# Substitutions in a minibinder against a MarR family regulator

The target is a DNA-binding transcriptional regulator of the MarR family, from Actinomycetes. The site in question combines a stretch of helix, a strand and the loops near them.

Target sequence: MPSDPARQPGRDLALVLSRAERLMVARLSELLAAEDCSVEQWRVLSAVADGGGHPMTEIADYALMPAPSLTKLVDRMVADNLVYRRADPGDRRRVLLHMAARGRILHQRAAHRVAEDHARVLAALGDGGDLAAALSRLADVAGDTSHAHLAG

Starting minibinder, 65 residues: KYIVEIFDLEKNKIVDVIEIDAPESDIKEIADKIVEEVVKKLGIKKYEVYVLDENGELIYFEKKE

Co-folded model of the target and the binder:
Amino acid sequence: MPSDPARQPGRDLALVLSRAERLMVARLSELLAAEDCSVEQWRVLSAVADGGGHPMTEIADYALMPAPSLTKLVDRMVADNLVYRRADPGDRRRVLLHMAARGRILHQRAAHRVAEDHARVLAALGDGGDLAAALSRLADVAGDTSHAHLAG
Amino acid sequence: KYIVEIFDLEKNKIVDVIEIDAPESDIKEIADKIVEEVVKKLGIKKYEVYVLDENGELIYFEKKE
Repeated sequence: MPSDPARQPGRDLALVLSRAERLMVARLSELLAAEDCSVEQWRVLSAVADGGGHPMTEIADYALMPAPSLTKLVDRMVADNLVYRRADPGDRRRVLLHMAARGRILHQRAAHRVAEDHARVLAALGDGGDLAAALSRLADVAGDTSHAHLAG
Repeated sequence: KYIVEIFDLEKNKIVDVIEIDAPESDIKEIADKIVEEVVKKLGIKKYEVYVLDENGELIYFEKKE
């Protein structure tokens, strides 16, 4: 055992991840501010960036947002012509969110900034590109979430 | 399949989104006819047109001021 137990809170794996997340989100927020884009807007646009329509529940899960907060944000994004709602052709009771052309332009500009910064962070770490895979494996192990994701 | 998005420059608002199922070589002609009908019907004089493929990539853009 190391002889320095007073450093345990800063060495707690959960705390280390929380600090890293807060610093990365702050970094992301600063990058996105240059494009007049919030982190929440970025996450909604990213959730619908594949060109398809997505139900609000899927977007809420992706963006890590409570449903009432997401609805309010999406209403503003519709008013700003970044996204639009369309009935699901396969189930008319469902409404799908789609990226509008102006939303794609914003998302592409923001993505360039994020990608540039991401590359700088990875270069500074000297990482061979395995960080994302390791974090995905950690999430699977810690949450046993692979069973939940496969239950479809 | 392709999406035609029509944006009213005076109202600063998307006014229509139309899906076209046709070969890419026909899309500009079909989109031009659709846009003409929509802008005439709605009385829109200044507008933008975005034509996107199924992946959301821009195929064609027009701005009328």

The structures and binding changes described here are a computational model's predictions, not experimental observations.

On the target, the helix presents Ala101, Arg102, Arg104, Ile105 and Gln108, and the strand presents Tyr84 and Arg86. Loops supply Ala49, Asp50, Gly51, Asn81 and Ala100.

The starting binder meets this surface mainly with its strands. On the first, Glu5 rests against target Ala100 and Ala101 and hydrogen-bonds to the Ala101 backbone, while Phe7 lies against target Asn81 and Arg102. On the second, Asn12 and Ile14 make backbone hydrogen bonds to target Asn81, and Val17 contacts target Tyr84 and Arg86. On the third, Glu48 forms a salt bridge with target Arg102, and Tyr50 covers target Ala101. In the following loop, the backbone of Gly56 hydrogen-bonds to target Arg104.

## Design 1: E19D and E57Q

When E19D and E57Q are introduced into the starting binder, predicted binding improves. Glu19, on the second strand, only grazes target Arg86, whereas the shorter Asp19 forms a salt bridge with it. Loop residue 57 gives up a marginal contact with target Gln108, and binder Val17 loses its backbone hydrogen bond to Arg86.

A better placed carboxylate is the likely benefit, though the substitutions are not tested separately. This becomes the working design, the best so far and the basis for the next comparison.

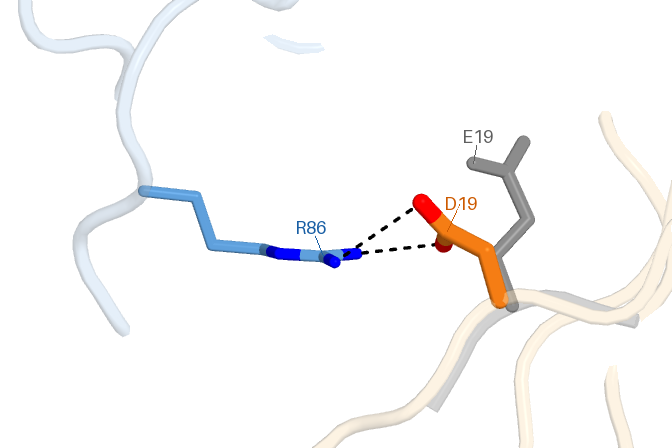
E19D beside target Arg86, with the old side chain in gray, the new one in orange and target residues in blue. The close-ups each come from a single predicted structure, whose polar contacts are dashed; a bond that most other predictions lack is treated as absent in the text.

## Design 2: E5S, F7Q and G56W

With E5S, F7Q and G56W in place, the binder is predicted to bind far worse. The model cannot place it reliably, so there are no new contacts to read. Serine probably falls short of the target Ala101 backbone, glutamine removes the ring lying against target Asn81 and Arg102, and tryptophan may crowd the loop near target Arg104. None is kept.

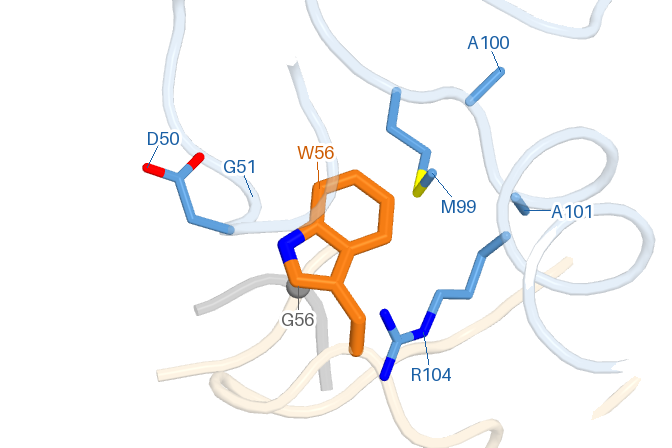
G56W with target Asp50, Gly51, Ala101 and Arg104 among its neighbors.

## Design 3: N12L

N12L, on the second strand, disfavors binding in the model. The backbone hydrogen bond to target Asn81 survives, as it can with many side chains, so the contacts do not explain the decline. The working design keeps Asn12.

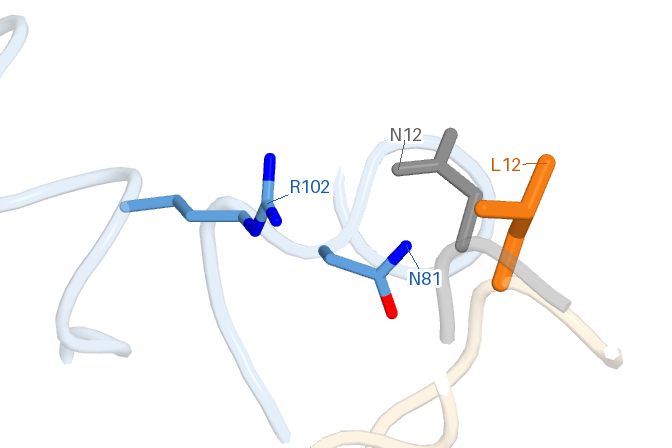
N12L near target Asn81 and Arg102.

## Design 4: F7I, N12Q and G56T

When F7I, N12Q and G56T go into the working design, predicted binding declines. Ile7 still touches target Arg102 but loses the contact that phenylalanine makes with target Asn81. Gln12 keeps the backbone bond to Asn81 and adds a hydrogen bond to Arg102. Thr56 and the backbone of binder Asn55 both hydrogen-bond to target Arg104.

Extra hydrogen bonds need not make a better design. Lost aromatic packing or lost glycine flexibility may outweigh them, and the set is dropped.

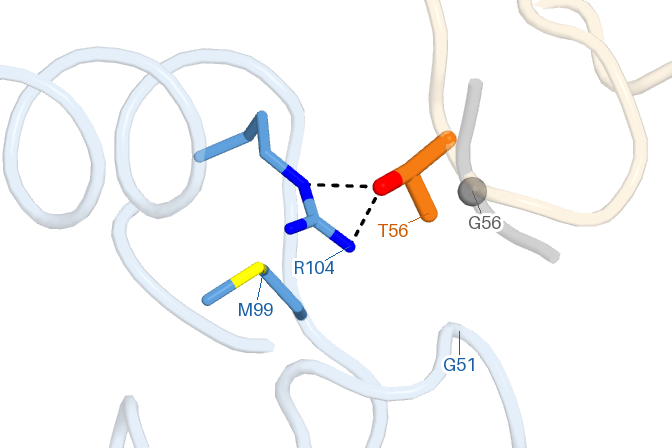
G56T with target Gly51, Met99 and Arg104.

## Design 5: V17I

With V17I in place, the binder is expected to bind better. Isoleucine keeps the packing against target Tyr84, and the backbone hydrogen bond to target Arg86 returns. Valine and isoleucine are both β-branched and suit a strand, so the extra carbon may simply seat this segment better against the target. Ile17 joins the working design.

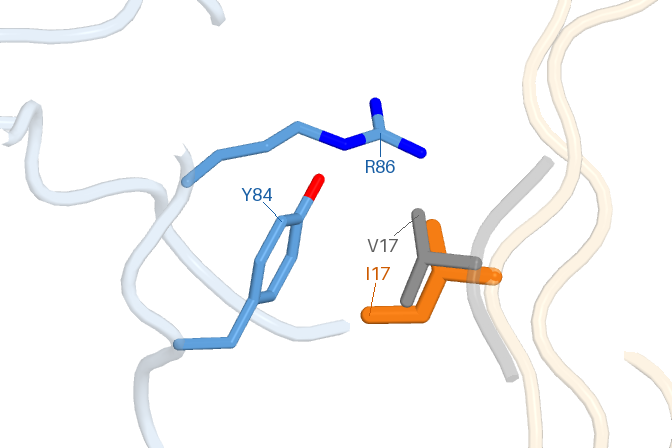
V17I beside target Tyr84 and Arg86.

## Design 6: E5Y, I14V and E48K

E5Y, I14V and E48K together strongly disfavor predicted binding, and no dependable bound arrangement emerges. Tyrosine replaces the glutamate that bonds to the target Ala101 backbone, and valine trims a side chain resting on target Asn81. Lysine puts a positive charge where Glu48 pairs with target Arg102, plausibly turning attraction into repulsion. Any of these could contribute, and all are discarded.

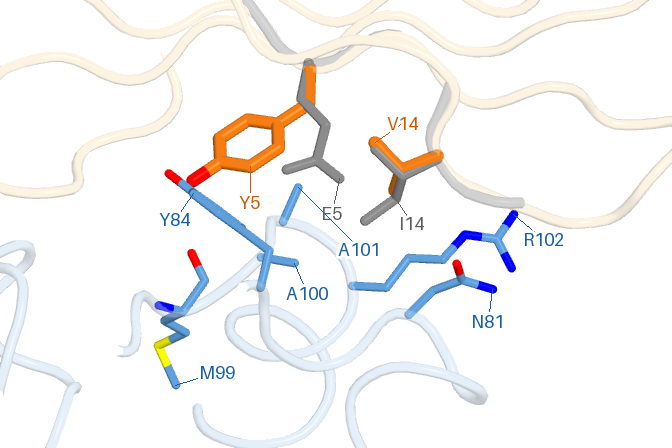
E5Y and I14V laid onto the earlier design's pose, with target Asn81, Tyr84, Ala100 and Ala101.

## Design 7: I27V

When I27V is introduced, predicted binding holds about steady. Position 27 lies in the binder's helix, and neither side chain makes a lasting contact with the target. The working design retains Ile27.

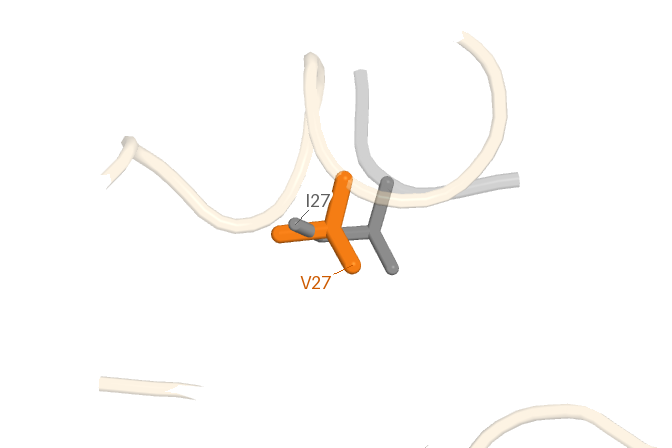
I27V, with no target residue close enough to be drawn.

## Design 8: E5L

With E5L alone in place, the binder is predicted to bind far worse, and its position on the target becomes uncertain. Leucine could in principle pack against target Ala100 and Ala101, but its side chain cannot accept a hydrogen bond from the backbone there.

Backbone NH groups at the start of a helix often lack partners and welcome a carboxylate. This result suggests that Glu5 anchors the binder in that way, and it stays.

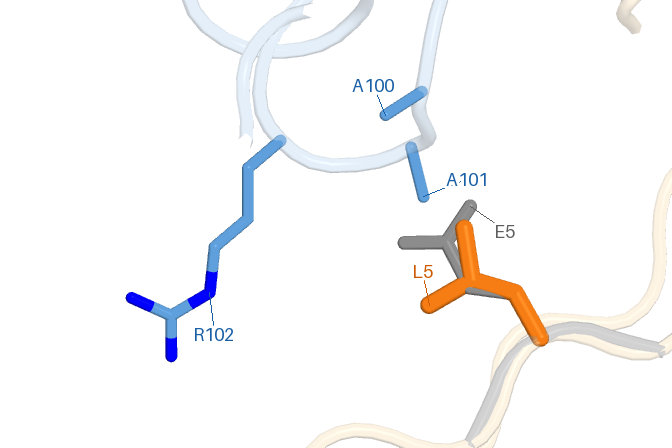
E5L laid onto the earlier design's pose, beside target Ala100, Ala101 and Arg102.

## Design 9: N12Y

N12Y has a roughly neutral influence on predicted binding. Tyr12 preserves the backbone bond to target Asn81, and it both lies against and hydrogen-bonds to target Arg102. The additions bring no clear gain, for reasons the contacts leave open. Tyrosine is tolerated better than leucine here, but Asn12 remains.

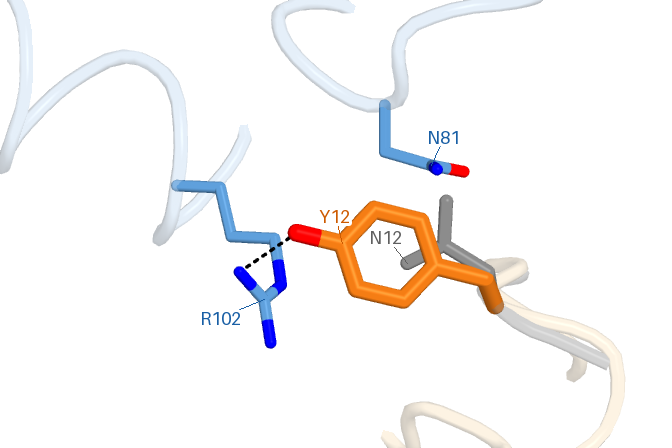
N12Y with target Asn81 and Arg102.

## Design 10: F7S and Y50R

When F7S and Y50R are introduced, predicted binding falls sharply, and the model settles on no convincing complex. Two aromatic contacts go at once: Phe7 against target Asn81 and Arg102, and Tyr50 against target Ala101. The new arginine may also be repelled by target Arg102 and Arg104. The working design keeps both rings.

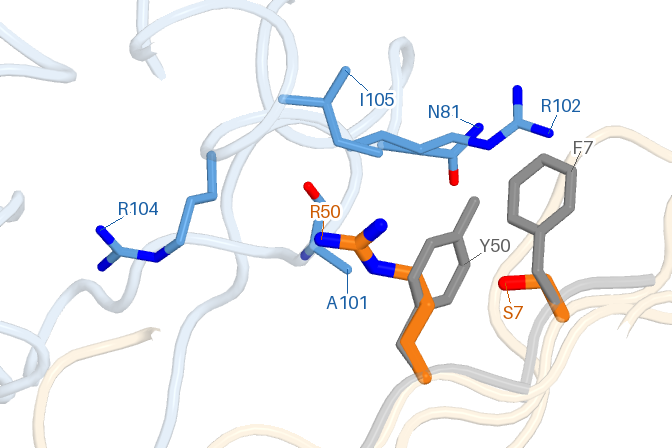
Y50R and F7S laid onto the earlier design's pose, with target Asn81, Ala101, Arg102, Arg104 and Ile105.

## Design 11: Y50D, E54A and Q57H

With Y50D, E54A and Q57H in place, computed binding is far worse, again without a trustworthy placement. In the working design, Glu54 only brushes target Asp50 and Gly51, and Gln57 only brushes target Arg104 and Gln108. That makes Y50D the main suspect, since it trades a ring for a small charged group beside nonpolar target Ala101, although its effect is not isolated. Nothing carries forward.

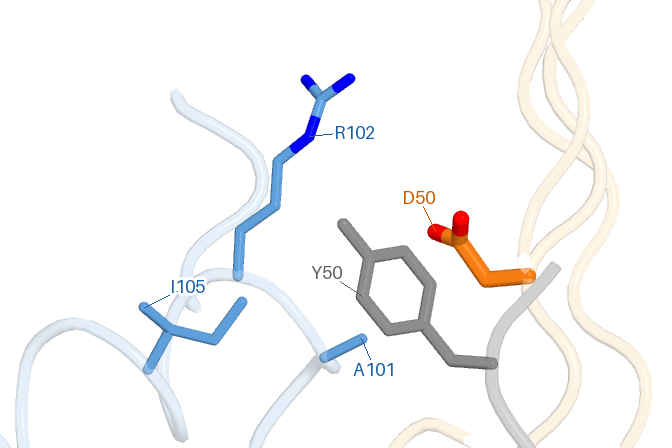
Y50D near target Ala101, Arg102 and Ile105.

## Design 12: N55Q and G56D

N55Q and G56D, in the loop after the third strand, strongly disfavor predicted binding. Gln55 loses the faint contacts that asparagine has with target Ala49, Asp50, Gly51 and Arg104. Asp56 forms a salt bridge with Arg104 in place of glycine's backbone hydrogen bond.

That exchange looks attractive, but glycine allows backbone angles that other residues find costly, and the loop may rely on them. Both substitutions are rejected.

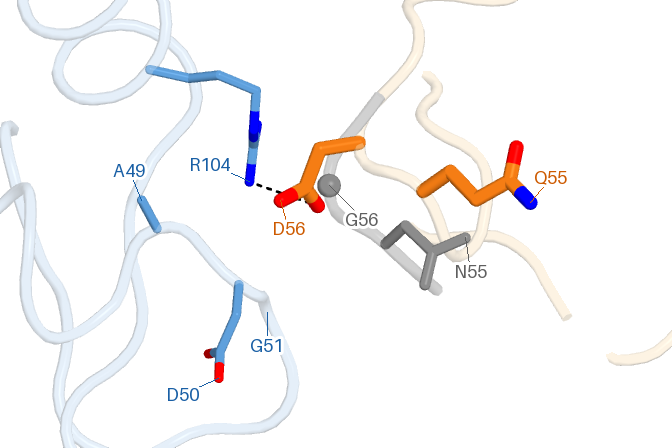
G56D and N55Q with target Ala49, Asp50, Gly51 and Arg104.

## Design 13: I3V, K28E and L58I

When I3V, K28E and L58I enter the working design, predicted binding improves. Position 3 skims target Tyr84 before and after, and helix position 28 has no stable contact either way. The clear change is in the loop, where Leu58 has no steady partner but Ile58 nestles against target Ala101, Arg104 and Ile105.

Nearby binder residues engage too: Leu52 packs against target Ala101, the Asn55 backbone bonds to target Arg104, and Gln57 hydrogen-bonds to target Gln108. Isoleucine's shape may settle the whole loop onto the helix, though the other substitutions could contribute. All three are carried forward.

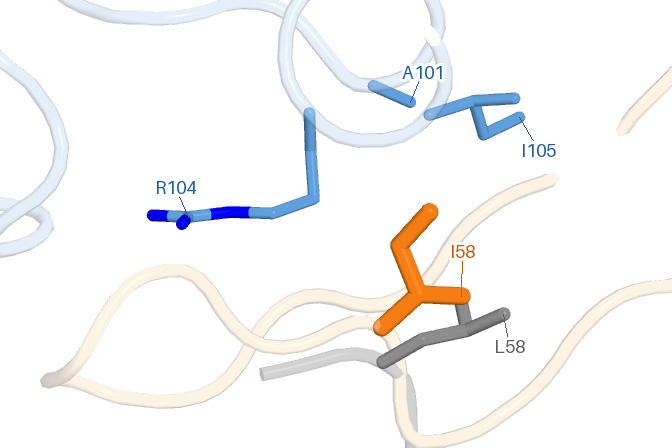
L58I beside target Ala101, Arg104 and Ile105.

## Design 14: D16E, I27V and Q57E

With D16E, I27V and Q57E in place, the binder is expected to bind about the same. Positions 16 and 27 make no persistent target contact, and Glu57 hydrogen-bonds to target Gln108 as glutamine does. Either an amide or a carboxylate seems to serve there. The working design is unchanged.

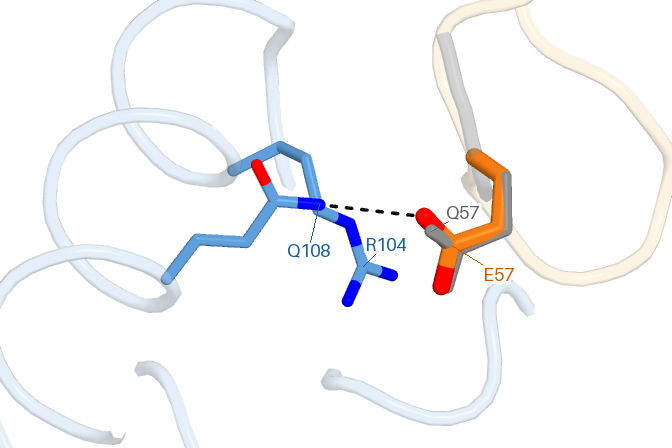
Q57E near target Arg104 and Gln108.

## Design 15: I27V

I27V, now alone in the updated working design, has an essentially neutral influence on modelled binding. This helix position still has no steady target partner, which fits its indifference to losing a carbon. The substitution is not adopted.

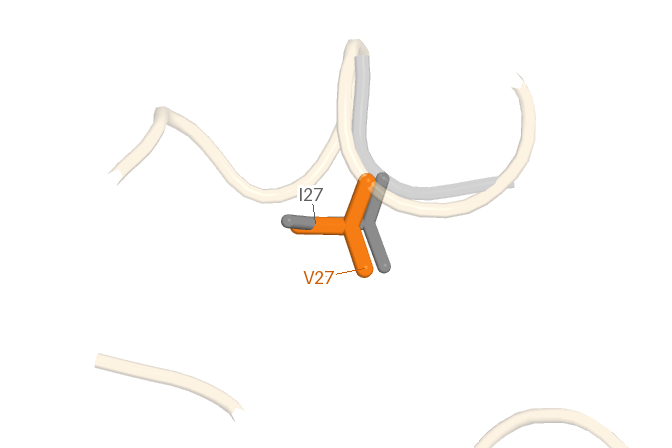
I27V, with no target residue near enough to appear.

## Design 16: E5Q, L9V and I17Y

When E5Q, L9V and I17Y are introduced, predicted binding drops steeply. Gln5 keeps the hydrogen bond to the target Ala101 backbone and the contact with target Ala100, but loses the charge and the packing on Ala101. Val9 gives up a slight touch on target Arg102. Tyr17 still meets target Tyr84 but lacks the backbone bond to target Arg86.

A weaker anchor at position 5 and a strand shifted by the bulky tyrosine are both plausible causes. None of the three is kept.

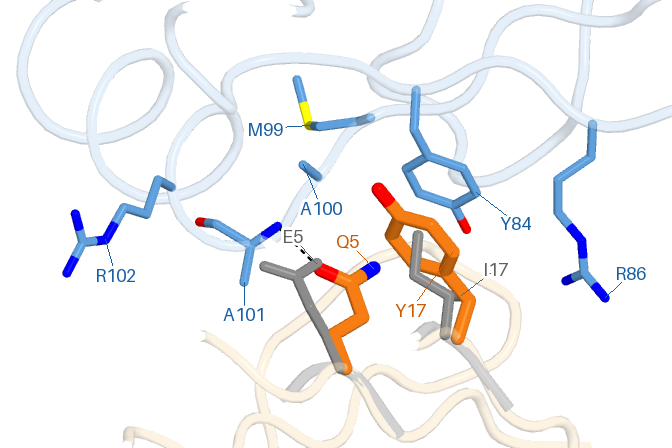
E5Q and I17Y with target Tyr84, Arg86, Ala100 and Ala101.

## Design 17: F7W, I18D and N55K

With F7W, I18D and N55K in place, the binder is predicted to bind far worse. Locally, little changes: Trp7 still lies against target Asn81 and Arg102, Lys55 keeps the backbone bond to target Arg104, and Asp18 loses only a glancing contact with target Arg86.

Elsewhere, however, binder Ile14 loses both its packing and its backbone bond to Asn81, and binder Ile17 loses its backbone bond to Arg86. The larger ring, or an aspartate poorly suited to a strand, may dislodge the second strand. The set is discarded.

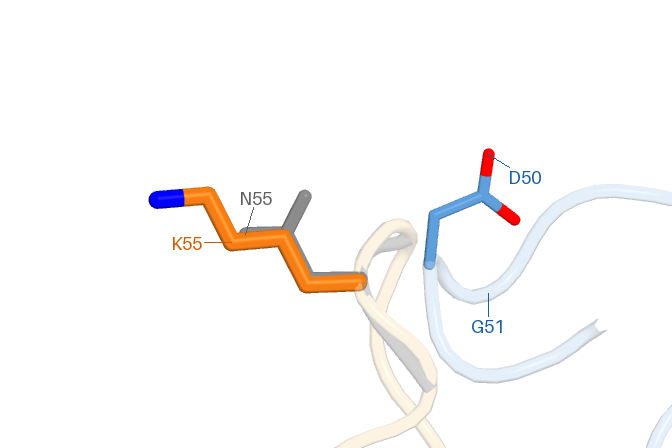
N55K near target Asp50 and Gly51.

## The resulting binder

Design 13 is the best overall, with predicted binding far better than the start and a confidently modelled interface. It carries I3V, V17I, E19D, K28E, E57Q and L58I.

Final sequence: KYVVEIFDLEKNKIVDIIDIDAPESDIEEIADKIVEEVVKKLGIKKYEVYVLDENGQIIYFEKKE

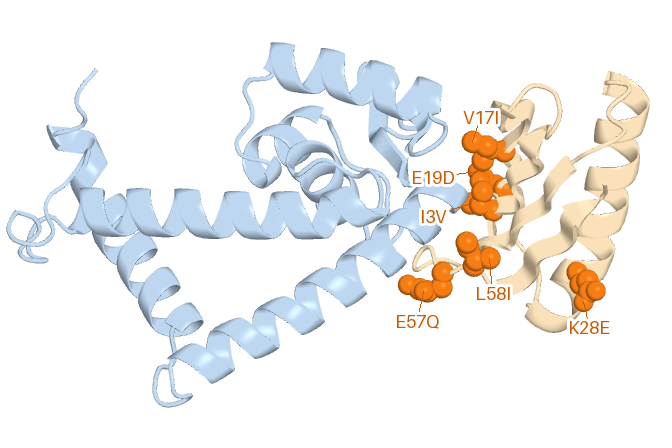
The final complex, with the target in pale blue, the binder in pale orange and side chains that differ from the start as orange spheres.

## What this target wants from a binder

At the target helix, the predictions favor a polar anchor with nonpolar packing around it. Binder Glu5 bonds to the target Ala101 backbone, while binder Tyr50, Leu52 and Ile58 cover the patch around target Ala101 and Ile105. Binder Phe7 lies against target Asn81 and Arg102, and binder Glu48 pairs with that arginine. The evidence for Glu5 includes a single substitution, whereas the others rest on combined changes or contacts alone.

Along the binder's second strand, the predictions favor intact backbone bonds from Asn12 and Ile14 to target Asn81, isoleucine at 17 against target Tyr84, and aspartate at 19 facing target Arg86. In the binder's loop, they favor Asn55 and Gly56 offering their backbones to target Arg104, with glutamine or glutamate at 57 for target Gln108.

They argue against leucine at binder positions 5 or 12. Less directly, they argue against losing the rings at 7 and 50, adding positive charge near the target's arginines, replacing Gly56, and adding bulk that may disturb the second strand. A new hydrogen bond or salt bridge does not guarantee better predicted binding, so check what packing and backbone contacts it displaces.